The nanobody covered a patch of the anti-sigma factor antagonist from Methylococcales where several strands and a short loop lay beside the C-terminal helix. Hydrophobic side chains shared this surface with charged and polar ones. All structures and binding effects described here were predicted by computation, and none was measured.

The target sequence was: MKIQIKTINGILFLVLEENRLDCRLAIDFKDKVSELVAEGSRLIILDLSAVDFIDSSGIGCLVTSLKLLGPQGRIVIWGLKAPVESMFKLTRMDRVFKLCSSEEQALQAVLN

The starting nanobody was: EVQLLESGGGLVQPGGSLRLSCAASGRPIYLLTMAWFRQAPGKERELVSEIDLLGKITYADSVKGRFTISRDNSKNTLYLQMNSLKPEDTAVYYCNATRYSSFGEYNYWGQGTLVTVSS

Numbering runs sequentially along each chain, without an antibody scheme. In the starting model, CDR1 of the binder lay against target helix residues Glu104, Leu107 and Gln108, CDR2 met Asn9 and Ile11, and CDR3 reached Lys6, Ile8 and Glu103. Each mutant was built on the running best and compared with it, and swaps were carried forward only when they improved on it.

Swapping Leu53 to Lys in CDR2 was expected to reduce affinity greatly. The leucine had rested on target Ile11, whereas the mutant could not be placed reliably. A charged amine was probably a poor partner for this hydrophobic strand residue.

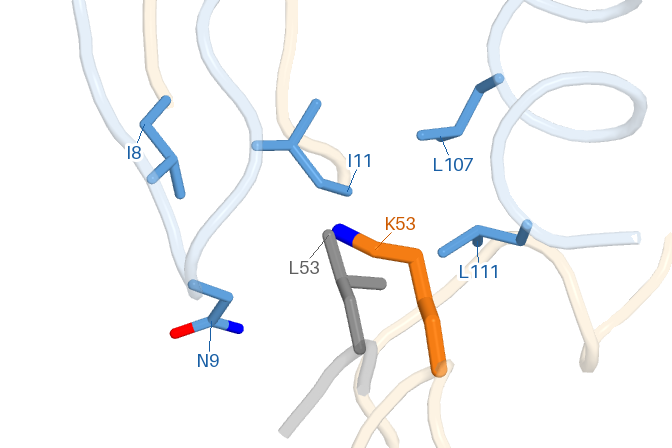
Leu53 to Lys is shown near target Ile11, Leu107 and Leu111, with the old side chain gray, the new one orange and target residues blue. Dashes in these pictures mark polar contacts in a single prediction; some don't hold up in repeat predictions, and the text doesn't count them.

Thr33 to His in CDR1, combined with Tyr100 to Thr in CDR3, reduced predicted affinity. Thr33 had formed a hydrogen bond with target Asn9, and Tyr100 had lain against Ile8. No dependable binding mode emerged, so crowding by histidine and loss of the aromatic ring both remained possible causes.

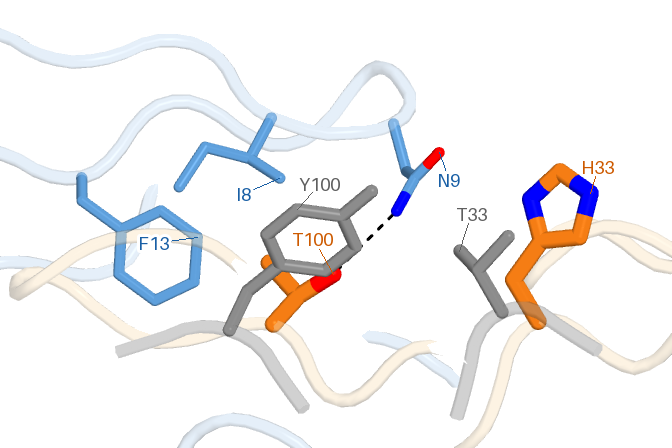
Thr33 to His and Tyr100 to Thr are shown with target Ile8, Asn9 and Phe13.

With Tyr30 to Asp in CDR1 and Leu54 to Val in CDR2, affinity was expected to stay about the same. Tyr30 had leaned on target Gln108 and hydrogen bonded to it, while aspartate only grazed Leu111. Valine kept the leucine's contact with target Asn9 but lost Ile11, and binder Asp52 replaced Thr33 as the hydrogen-bond partner of Asn9. The lost contacts were apparently either minor or compensated, and neither swap was kept.

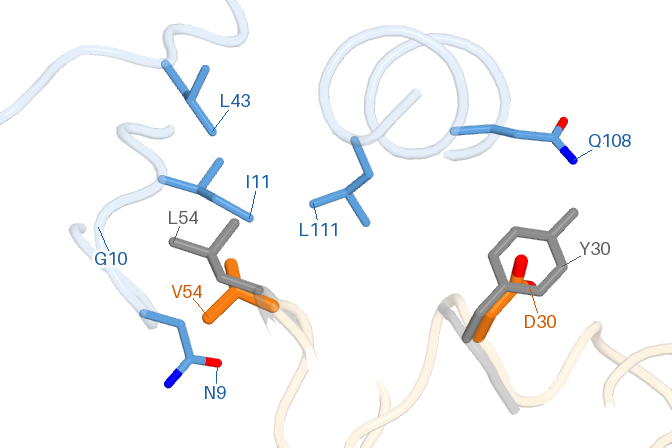
Tyr30 to Asp and Leu54 to Val appear beside target Asn9, Ile11, Gln108 and Leu111.

Changing Ser102 to Pro in CDR3 was expected to reduce affinity. Serine had held target Glu103 through both a backbone and a side-chain hydrogen bond. Proline has neither an amide hydrogen nor a hydroxyl, which may explain why the mutant found no convincing position on the target.

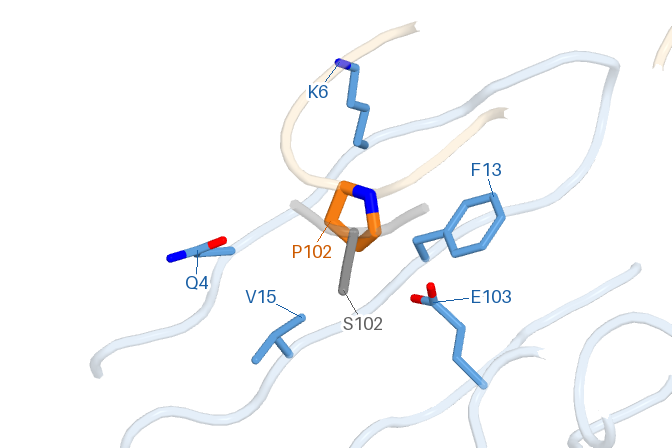
Ser102 to Pro is shown with target Phe13, Val15 and Glu103.

Leu54 to Phe together with Ser102 to Asp brought a large reduction in expected affinity. The original residues had contacted target Asn9 and Ile11, and Glu103, respectively, but the new complex was too uncertain to interpret. Repulsion between aspartate and Glu103 was plausible, although the bulkier phenylalanine could also have contributed.

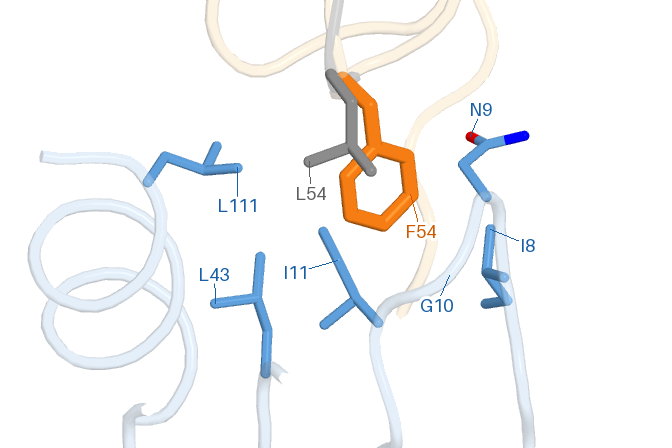
Leu54 to Phe is shown near target Asn9, Ile11 and Leu43, with the mutant laid onto the earlier design's pose.

On its own, Leu54 to Pro was expected to reduce affinity. The leucine's packing against target Asn9 and Ile11 gave way to an uncertain placement. Since the shorter valine had been tolerated in a double mutant, proline's restriction of the CDR2 backbone seemed a likelier cause than size alone.

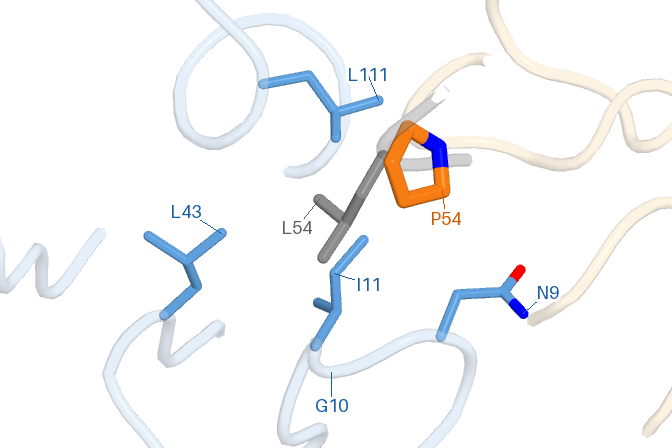
Leu54 to Pro appears beside target Asn9, Gly10 and Ile11.

The single swap of Tyr100 to Met lowered predicted affinity. Tyrosine had covered target Ile8, and the methionine mutant yielded no trustworthy complex. Hydrophobicity alone therefore seemed insufficient, perhaps because a flexible chain could not reproduce the broad, rigid face of a ring.

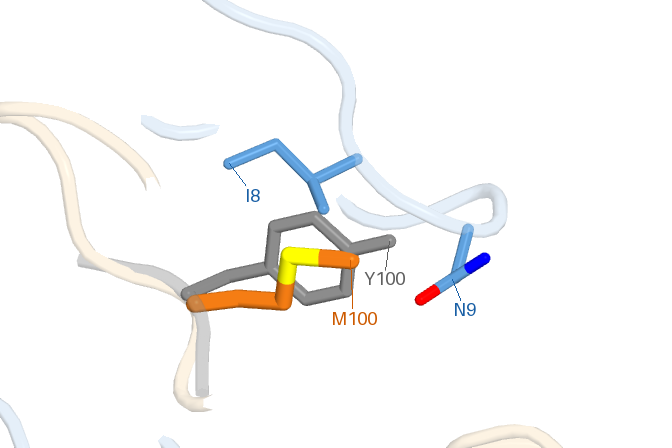
Tyr100 to Met is shown with target Ile8 and Asn9.

A CDR3 mutant carrying Tyr100 to Gly and Gly104 to Arg was expected to reduce affinity sharply. It removed the side chain that lay on target Ile8 and put a positive charge where glycine had brushed target Lys6. Its placement was unreliable and the two effects could not be separated, though the loss agreed with the earlier replacements of Tyr100.

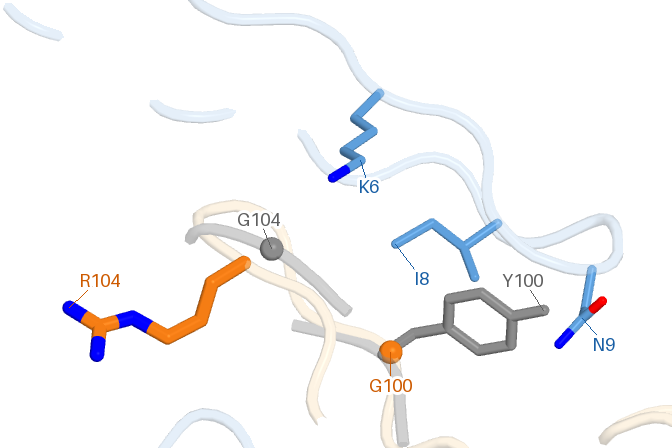
Tyr100 to Gly and Gly104 to Arg are shown near target Lys6, Ile8 and Asn9.

Swapping Leu31 to Ile in CDR1 was expected to enhance affinity greatly. Leucine had packed against target Glu104, Leu107 and Gln108, and isoleucine retained these while reaching Leu111. Nearby, binder Arg27 added packing to its salt bridge with Glu104, and Tyr30 settled on Leu111 and moved its hydrogen bond from Gln108 to Asn112. Branching closer to the backbone apparently seated the whole loop better along the helix. This mutant became the running best.

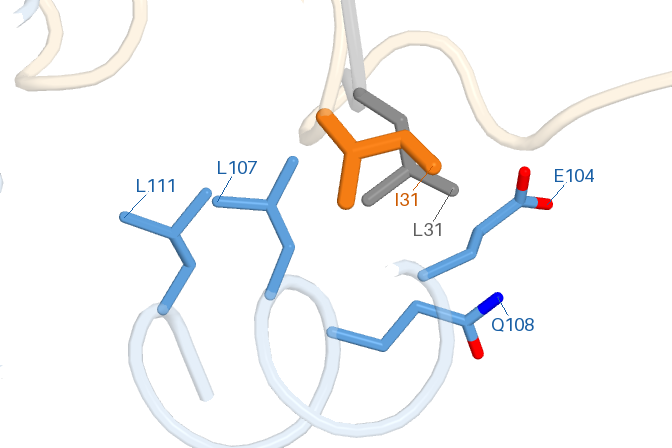
Leu31 to Ile is shown against target Glu104, Leu107, Gln108 and Leu111.

On that background, Leu54 to Pro with Phe103 to Trp in CDR3 strongly reduced predicted affinity. Proline still touched target Asn9 but no longer Ile11, while tryptophan, like phenylalanine, scarcely met Lys6. Proline's earlier result made it a likely contributor, without excluding a cost from tryptophan.

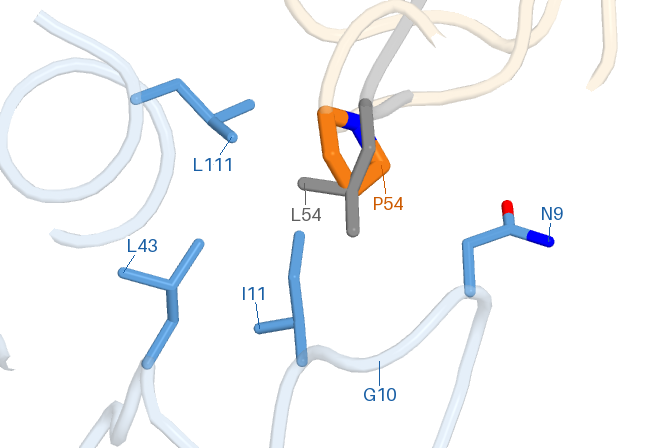
Leu54 to Pro is shown with target Asn9, Ile11 and Leu43.

For Ile31 to Thr, a large reduction in affinity was expected. Threonine preserved contact with target Leu107 and Gln108 but lost Glu104 and Leu111. Both side chains branch at the same carbon, so isoleucine's advantage probably depended on its nonpolar bulk as well as its shape.

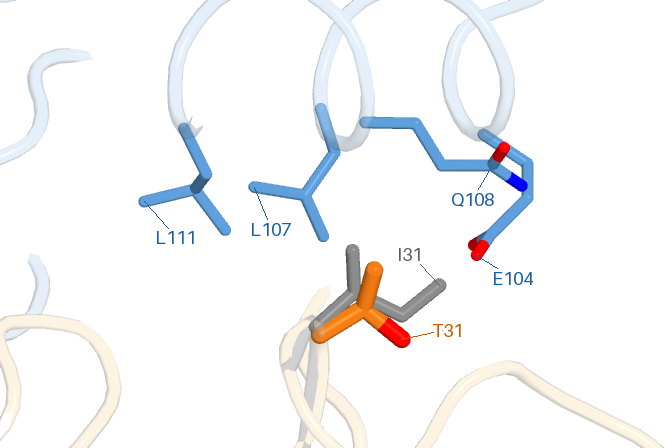
Ile31 to Thr appears beside target Glu104, Leu107, Gln108 and Leu111.

Two CDR3 swaps, Arg99 to Tyr and Ser101 to Thr, were together expected to enhance affinity. Arginine had hardly reached target Glu104 despite their opposite charges, whereas tyrosine packed against it. Threonine kept the serine's backbone hydrogen bond to target Lys6. Binder Ser102 also gained contact with Phe13, and Gly104 a backbone hydrogen bond to Lys6. The loop seemed to fit more closely, although neither swap could be credited alone. Both entered the running best.

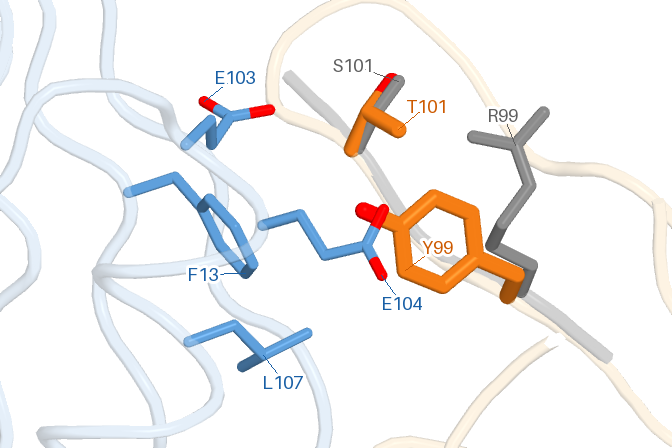
Arg99 to Tyr and Ser101 to Thr are shown with target Phe13, Glu103, Glu104 and Leu107.

Pairing Gly104 to Arg with Glu105 to Asp in CDR3 enhanced predicted affinity. Arginine gave up the glycine's backbone hydrogen bond and only skimmed target Lys6, but aspartate formed a salt bridge with that lysine, which glutamate had hardly touched. The shorter acid may have positioned its charge better, though an indirect role for arginine remained possible. Both swaps were carried forward.

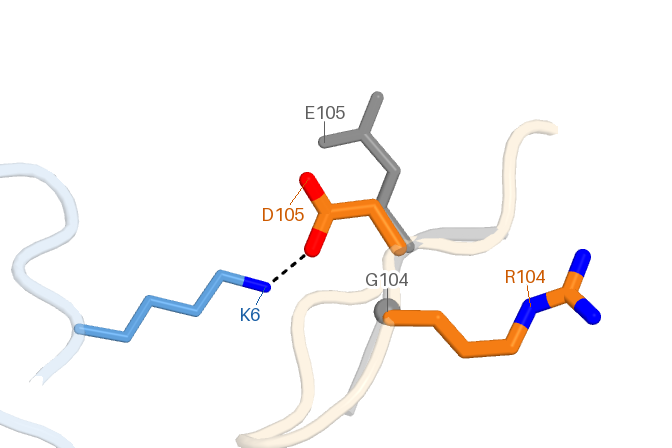
Gly104 to Arg and Glu105 to Asp are shown beside target Lys6.

Ser102 to Asp with Phe103 to Lys was expected to reduce affinity severely. Aspartate lost the serine's packing on target Phe13 and its hydrogen bonds to Glu103, and binder Tyr30 slipped off Leu111. Binder position 103 made no lasting contact before or after. As in the earlier Asp102 mutant, an acid facing target Glu103 was the likely difficulty, although that swap was never tested alone.

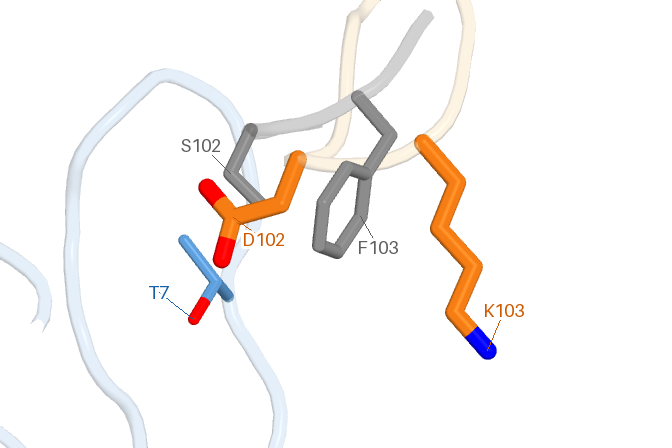
Ser102 to Asp and Phe103 to Lys are shown near target Thr7, with the old binder laid onto the new pose.

Changing Leu53 to Met left expected affinity essentially unchanged. In the running best, leucine contacted target Ile11 and Leu111, and methionine kept both and added Leu107. Unlike lysine, it presumably suited this nonpolar site, but the added contact brought no evident benefit and leucine was retained.

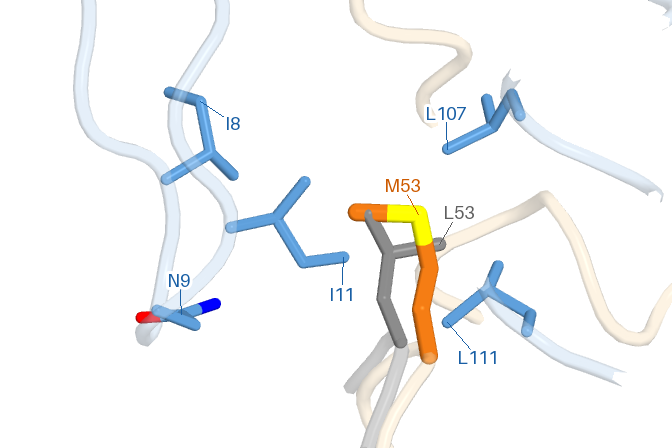
Leu53 to Met appears with target Ile11, Leu107 and Leu111.

The combination of Tyr30 to Asp and Leu54 to Lys was expected to reduce affinity. Tyrosine had spanned target Gln108, Leu111 and Asn112, hydrogen bonding to the last, whereas aspartate made only a hydrogen bond to Gln108. Lysine lay against target Leu43 instead of Ile11. Binder Leu53 gained a backbone hydrogen bond to Asn9, but Arg27 and Tyr99 lost their packing on Glu104, and Ile31 lost Leu111. Asp30 had earlier been tolerated alongside Val54, so the tyrosine may have mattered more once CDR1 had resettled, or lysine may have suited position 54 less well than valine. Neither swap was kept.

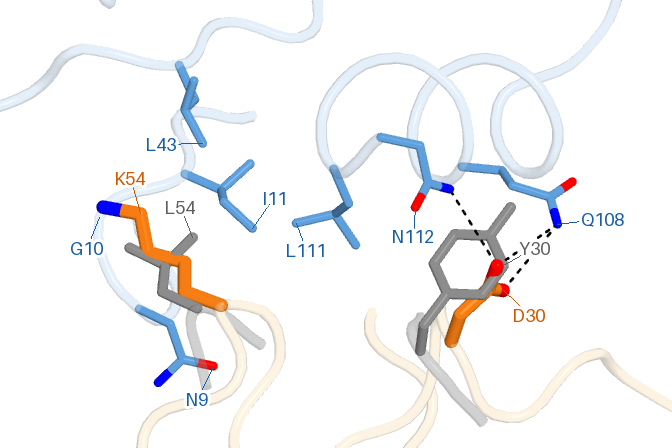
Tyr30 to Asp and Leu54 to Lys are shown with target Ile11, Leu43, Gln108, Leu111 and Asn112.

The best design overall combined Leu31 to Ile, Arg99 to Tyr, Ser101 to Thr, Gly104 to Arg and Glu105 to Asp. Its interface was modelled with confidence, and its predicted affinity was far greater than that of the starting nanobody.

Its sequence was: EVQLLESGGGLVQPGGSLRLSCAASGRPIYILTMAWFRQAPGKERELVSEIDLLGKITYADSVKGRFTISRDNSKNTLYLQMNSLKPEDTAVYYCNATYYTSFRDYNYWGQGTLVTVSS

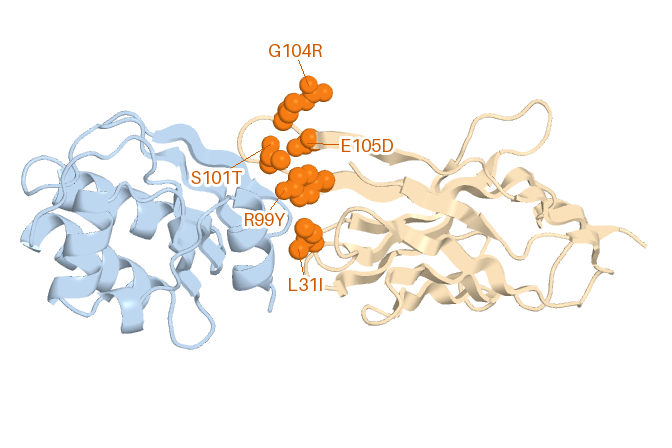
The final complex is shown with the target pale blue, the binder pale orange and the side chains that differ from the start as orange spheres.

Against this target, the predictions favored close nonpolar packing supported by well-placed polar contacts. Along the target helix, they preferred isoleucine at binder position 31 to leucine or threonine, with Tyr30 reaching Leu111 and Asn112, and Arg27 and Tyr99 meeting Glu104. Over the strands, they favored leucine or methionine at binder position 53, an aliphatic residue such as leucine at 54, and the ring of Tyr100 on Ile8. The favored polar contacts came from CDR3, where the small hydrogen-bond donor Ser102 faced target Glu103, and the Thr101 backbone and acidic Asp105 engaged Lys6. The predictions argued against lysine at binder position 53, proline at 54 or 102, removal of the ring at 100 and, on the evidence of double mutants only, an acid at 102.